# Fitting a helical minibinder to an addiction module antitoxin

A protein surface that mixes hydrocarbon with charge poses a double problem: a binder must cover the nonpolar side chains while leaving the charged ones either in water or beside a suitable partner. The target here, an addiction module antitoxin from Pseudomonadota, presented such a surface, largely helical, with leucines and alanines lying among arginines and aspartates.

Target sequence: MKLAWTRRALNDLRRIADHIAADNPTAARALVEDIRPRAMNLQRFPLIGRIGGYQDTRELVVHKNYLLTYRLRGDEVQVLQVWHAAQRRR

Starting minibinder, 67 residues: MEKEVKEVTEHVMDALEEGRYNADDLIKQVEQLMEEVKGDPKLQRIATTLFILLKIAEAAKEEEEQQ

Computed backbone of the complex, before any changes:
Amino acid sequence: MKLAWTRRALNDLRRIADHIAADNPTAARALVEDIRPRAMNLQRFPLIGRIGGYQDTRELVVHKNYLLTYRLRGDEVQVLQVWHAAQRRR
Amino acid sequence: MEKEVKEVTEHVMDALEEGRYNADDLIKQVEQLMEEVKGDPKLQRIATTLFILLKIAEAAKEEEEQQ
């Protein structure tokens, strides 16, 4: 399946990346190395995430503090949000 | 220069959202932007943010996957 990012998910990633870009290039690399392969894994194993609270959504933890909310649509895995794993305020 | 940073940001965001892009080309554009804004810490932070975003999100670039 193909991995697709909604505008909201991209804005979520941009906000997270901005937080890191100011402080620590090493932390930025580590975050990329953690999130990217897990997001790519959805292309091969789209059912790996737990069933979410919204219609046809699933959640996958991609970093100790971050998770993806995604849905399956046709041949796409659509990432809807990226947010803090301990929080539901986003 | 702020105008260029905004334009490149929207271009990358649009390309990633569409899912039809060449990852190497986008990376080169962002790297060039980072070099161009080196003298401005505010713009440099924005360009670096865009680079990190691109590296994470490029997992969706199926057609650039070398398959």

All structures and effects on binding described here came from a structure prediction model and are presumably reasonable guesses, not measurements.

In the starting complex, the binder's first helix placed E10, D14 and E17 around target R7. Its third helix ran from target D18 across a nonpolar patch to target W5, and the following loop reached target R36 and M40. Every mutation was made in the binder, and each mutant was compared with its parent, the best design up to that point.

## The charged rim and the terminal loop

The first mutant, E17→D/R45→N, altered the residues that formed salt bridges with target R7 and D18, respectively. It ranked far worse than the parent and could not be placed reliably on the target. The shorter side chains may have weakened both attachments at once.

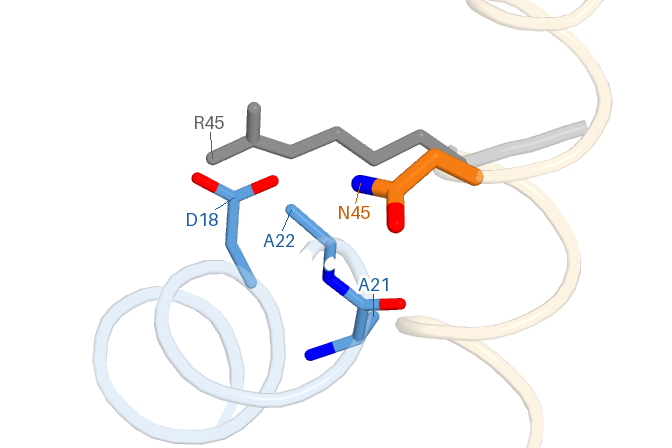
Binder R45→N near target D18, A21 and A22, with the mutant laid onto the parent's pose; in the close-ups the old side chain is gray, the new one orange and target residues blue. Only one of the repeated predictions is pictured each time, with dashes for its possible hydrogen bonds; the text follows the consensus of the predictions, so the two can differ.

In T49→A/A59→V, the threonine had touched target R14, A17 and D18, hydrogen bonding to the last, while the alanine lay against target M40. Predicted binding improved, and this mutant became the parent. A49 still met target A17 and D18, V59 stayed on M40, and binder K55 gained a backbone hydrogen bond with target R36. A smaller residue at 49 may have let the helix settle closer, although valine could also have helped.

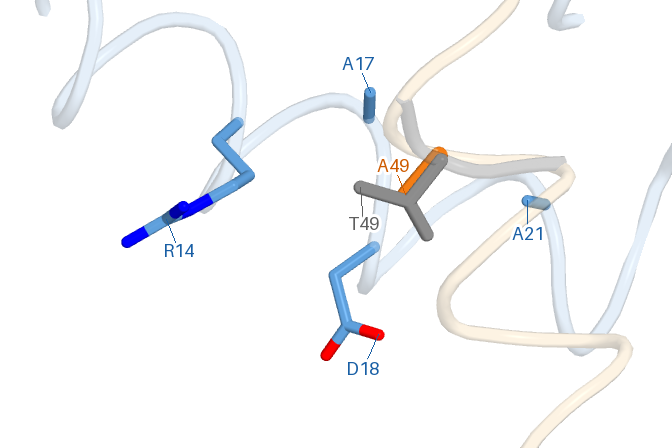
Binder T49→A beside target R14, A17, D18 and A21.

Q44→L/V59→A changed a glutamine with no lasting target contact and reverted the valine on target M40. The mutant ranked worse. L44 found no partner and A59 touched target R36 and M40, but binder K55 and E58 lost their backbone hydrogen bonds with R36. This suggested that valine had helped to position the loop.

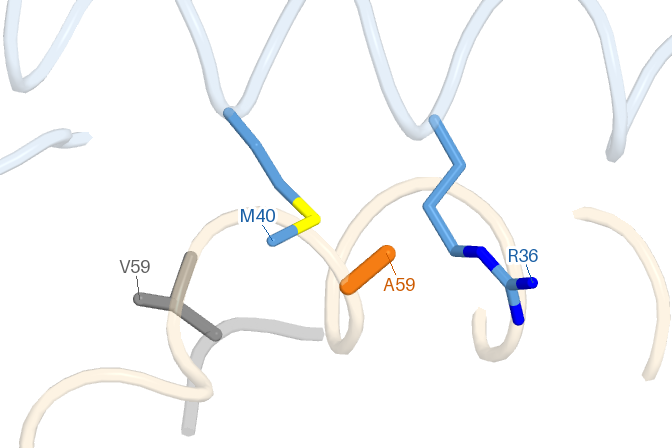
Binder V59→A near target R36 and M40, with the parent laid onto the new pose.

E17→Q/T48→V replaced an acid paired with target R7 and a threonine resting on target A21. Predicted binding was greatly reduced. Q17 still hydrogen bonded to R7 and V48 still touched A21, while binder E58 lost its backbone bond with target R36. Since both mutations roughly preserved shape, the missing salt bridge was a likely cause, though the threonine hydroxyl was gone too.

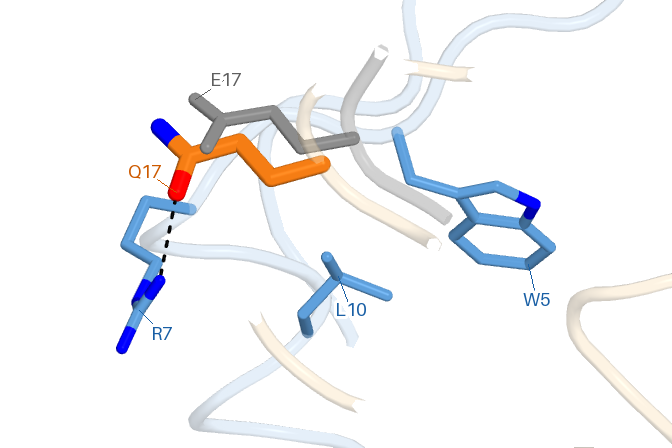
Binder E17→Q with target W5, R7 and L10.

Next came E10→S/M13→F. E10 had formed a salt bridge with target R7, and M13 had lain among target R7, L10, N11 and R14. This pair ranked worse than the parent. F13 kept the methionine's neighbors, but S10 made no steady contact, and the backbone bonds with target R36 disappeared. Either weaker charge pairing or the rigid ring could have been responsible.

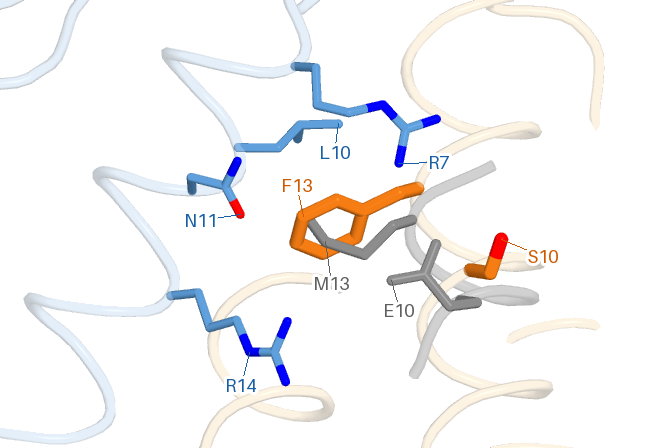
Binder E10→S/M13→F among target R7, L10, N11 and R14.

M13→W/A49→F put large rings in place of that methionine and of the alanine facing target A17 and D18. Predicted binding fell sharply, and no dependable bound arrangement emerged. One or both rings probably needed more room than the facing helices allowed.

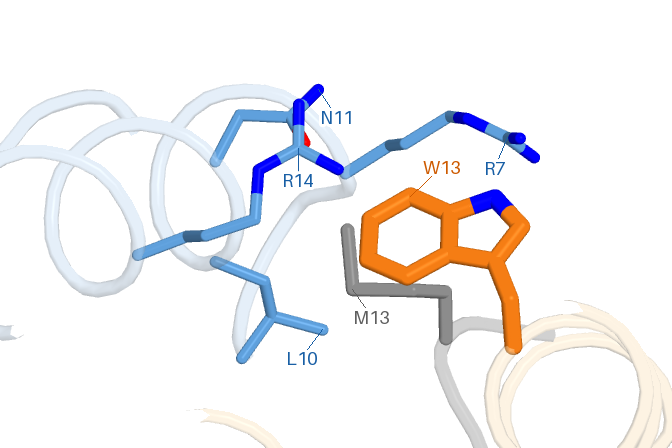
Binder M13→W with target R7, L10, N11 and R14.

In H11→K/E58→A, the histidine had no regular partner on the target, whereas the glutamate met target R36 through packing, a salt bridge and a backbone hydrogen bond. Predicted binding was essentially unchanged, and the parent was retained. K11 stayed out of the interface and A58 kept only the backbone bond, so this salt bridge appeared dispensable.

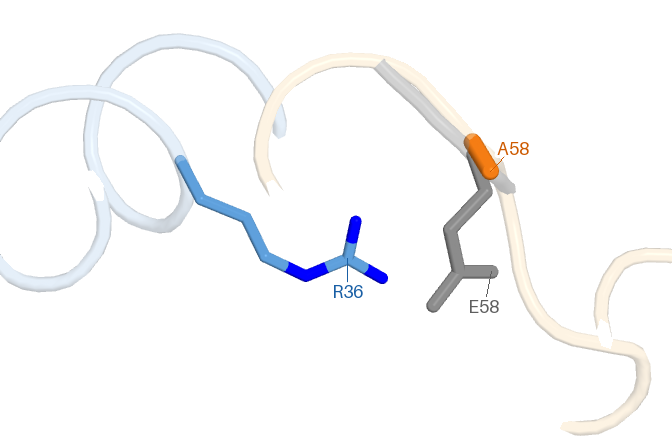
Binder E58→A beside target R36.

## The nonpolar center

L53→Y/K55→F replaced a leucine lying on target L10 and L13 and a lysine that touched target V32 and made a backbone bond with R36. The mutant ranked far worse, with no convincing placement on the target. Crowding was a plausible reason, as was the cost of burying a tyrosine hydroxyl among leucines.

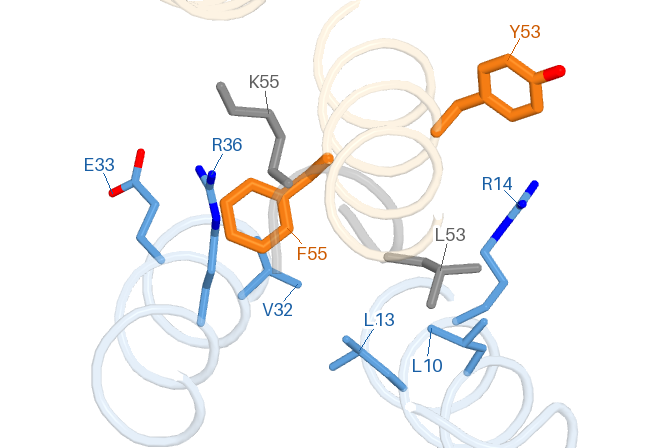
Binder L53→Y/K55→F with target L10, L13, R14, V32, E33 and R36.

E10→D/A57→Q shortened an acid paired with target R7 and replaced the alanine that met target W5 through packing and a backbone hydrogen bond. A large reduction in predicted binding followed. Neither new residue held a contact, and the binder shifted, drawing its M13 away from target R7 and N11 and bringing its F51 against target R29. Aspartate may have been too short, and glutamine too long and polar for the space beside the tryptophan.

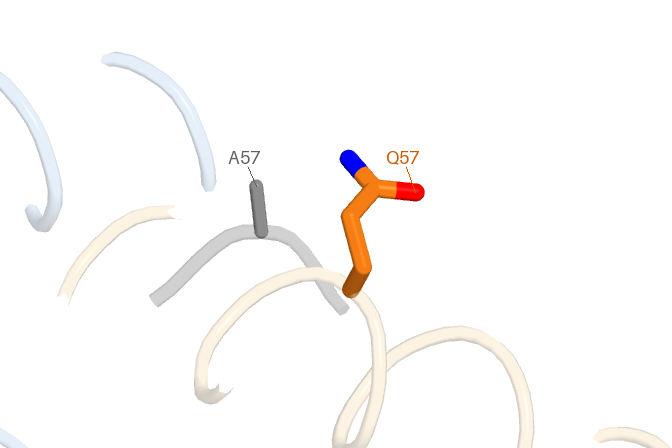
Binder A57→Q, with the parent laid onto the new pose and no target residue close enough to be drawn.

In I46→Y/L53→A, the isoleucine had made no steady target contact, while the leucine lay on target L10 and L13. The mutant ranked better and became the new parent. Y46 reached target R14, A53 touched target L13 and R14, and binder R45 gained a salt bridge with target D23, although some packing elsewhere was lost. Less bulk at the center and an aromatic ring beside the arginine may both have improved the fit.

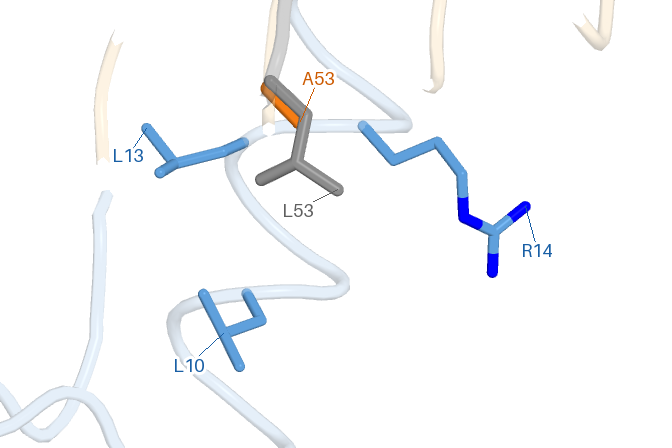
Binder L53→A facing target L10, L13 and R14.

A53→L/E58→G reverted the alanine on target L13 and R14 and removed the side chain paired with target R36. It ranked far worse. L53 returned to target L10 and L13 and G58 kept the backbone bond, but binder M13 lost target R14, and binder R45 lost its bridge to target D23. Because alanine had been tolerated at 58, the result pointed toward a preference for a small residue at 53, though glycine might also have loosened the loop.

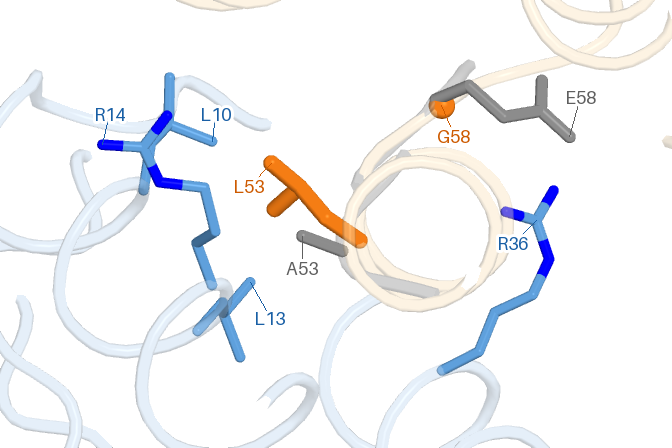
Binder A53→L/E58→G with target L10, L13, R14 and R36.

## Along the target helix from R7 to D18

E17→Y/R45→S removed an acid paired with target R7 and the arginine that now bridged target D18 and D23 and touched A22. Predicted binding was much reduced, and the binder's position became uncertain. As with the earlier mutant at these positions, the loss of complementary charges was the likely explanation.

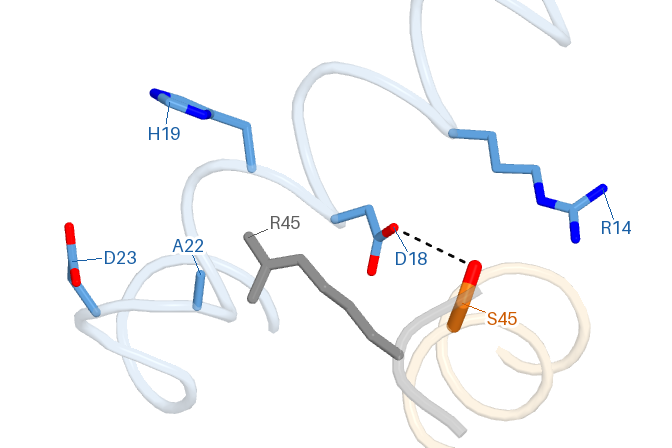
Binder R45→S near target R14, D18, H19, A22 and D23.

R45→Q/E58→Q put neutral amides in place of the same arginine and of the glutamate paired with target R36. This mutant also ranked far worse. Q45 still touched target D18 and A22 and hydrogen bonded to D18, while Q58 only grazed target R36 and M40. Since the charge at 58 had seemed dispensable, hydrogen bonds at 45 were probably a poor substitute for salt bridges.

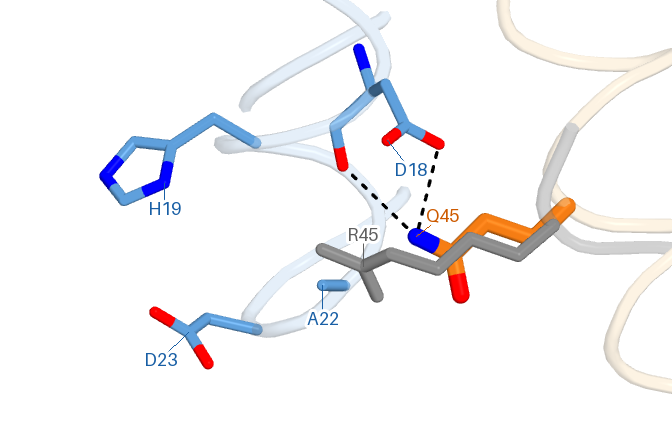
Binder R45→Q with target D18, H19, A22 and D23.

E17→D/Y46→W shortened the acid on target R7 and enlarged the ring on target R14. Predicted binding dropped steeply. W46 remained against R14, but D17 lost the salt bridge and merely brushed target W5, T6, R7 and L10. Position 17 therefore seemed to need the reach of glutamate as well as its charge, although a cost from tryptophan was not excluded.

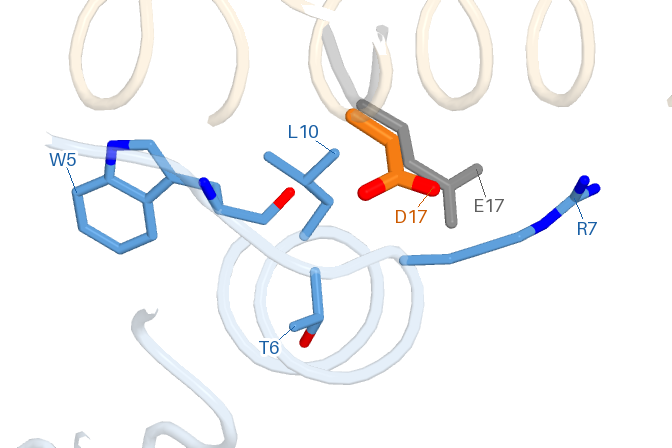
Binder E17→D near target W5, T6, R7 and L10.

M13→Q/A49→E changed the methionine lying across target R7, L10 and R14 and the alanine against target A17 and D18. The mutant ranked far below the parent. It adopted a different pose, with Q13 disengaged and E49 close to target D18. Repulsion between these acids probably compounded the loss of methionine packing.

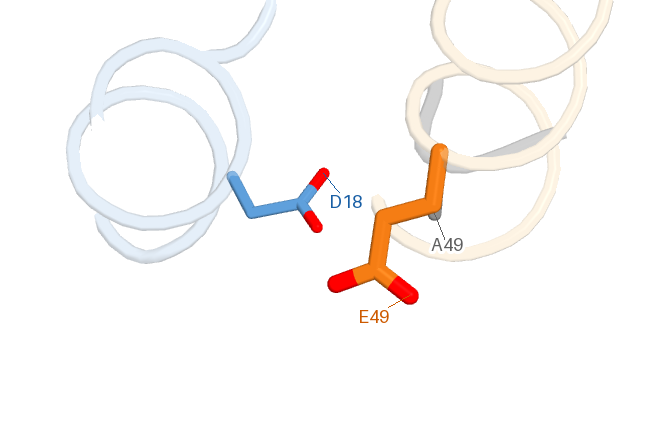
Binder A49→E near target D18, with the parent laid onto the new pose.

M13→Q/A49→V altered the same contacts, this time with an uncharged residue at 49. Predicted binding was again greatly reduced, and no trustworthy pose was found. Repulsion at 49 could not explain this case. The shared glutamine may have been costly in itself, or the branched valine may have been too bulky.

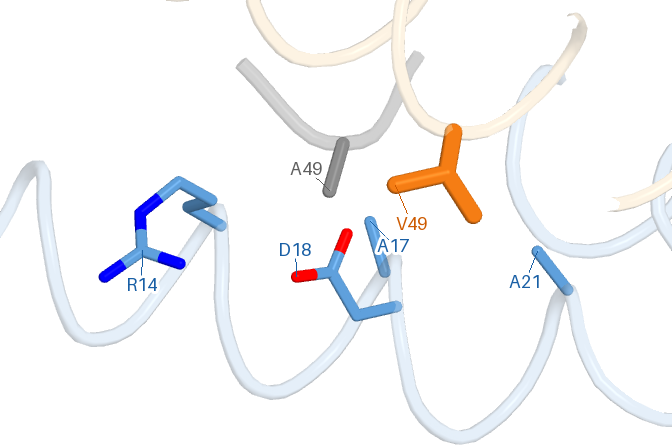
Binder A49→V with target R14, A17, D18 and A21.

M13→E/R45→F replaced the methionine on target R7, L10 and R14 and the arginine paired with target D18 and D23. It ranked far worse and had no well-defined binding mode. Despite the nearby arginines, glutamate was presumably a poor cover for target L10, and phenylalanine offered the aspartates no countercharge.

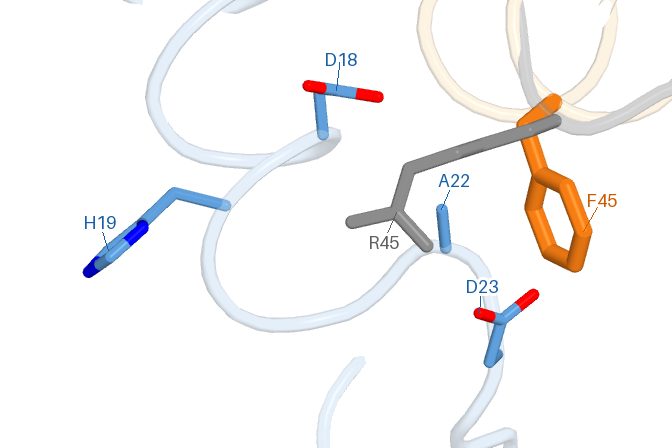
Binder R45→F near target D18, H19, A22 and D23, with the mutant laid onto the parent's pose.

## The strand at target W5

E36→A/A57→V changed a glutamate in the binder's second helix, which had no steady target contact, and the alanine against target W5. Predicted binding improved, and both mutations were kept. A36 remained outside the interface. V57 lost the backbone hydrogen bond but touched both target W5 and L10, and binder M13 regained target N11. Broader nonpolar packing was the likelier reason, though an indirect contribution from A36 was possible.

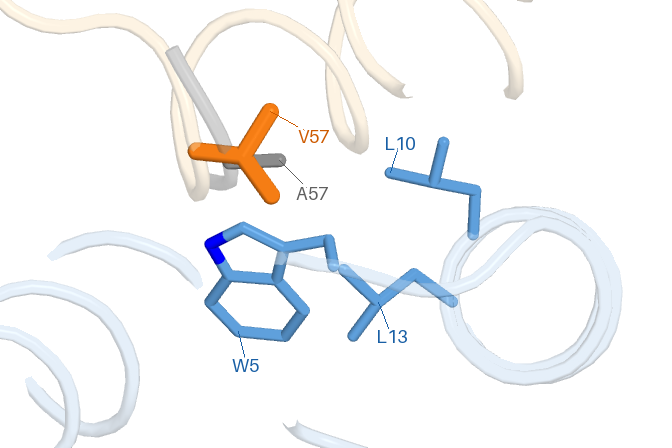
Binder A57→V beside target W5, L10 and L13.

## The whole interface

This last mutant was the best design overall and ranked far better than the start. It carried E36→A/I46→Y/T49→A/L53→A/A57→V/A59→V.

Final sequence: MEKEVKEVTEHVMDALEEGRYNADDLIKQVEQLMEAVKGDPKLQRYATALFIALKIVEVAKEEEEQQ

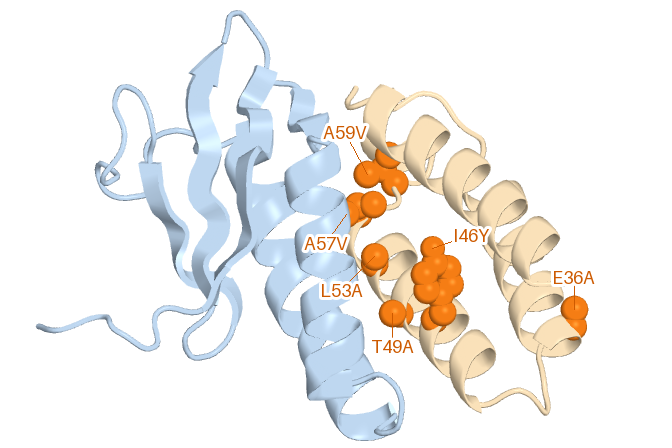
The final complex, with the target pale blue, the binder pale orange and side chains that differ from the start shown as orange spheres.

Because the mutations came in pairs, preferences at single positions remained inferences. The predictions favored complementary charges at both ends of the target helix: glutamate at binder position 17, supported by E10 and D14, for target R7, and arginine at 45 for target D18. Between them, they favored flexible methionine at 13, tyrosine at 46 against target R14, and alanines at 49 and 53, where the helices faced each other. Binder L16, I52 and I56, which were never varied, covered nonpolar surface, and valine at 57 extended that cover over target W5 and L10. At target R36, backbone hydrogen bonds seemed to matter more than the salt bridge. Valine at 59 may have helped the loop, although it held no steady contact in the final complex.

The predictions disfavored designs that neutralized or shortened the charged side chains at binder positions 10, 17 and 45, put polar residues at 13 or 57, introduced rings at 13 or 55, or added bulk at 49 or 53, including an acid facing target D18.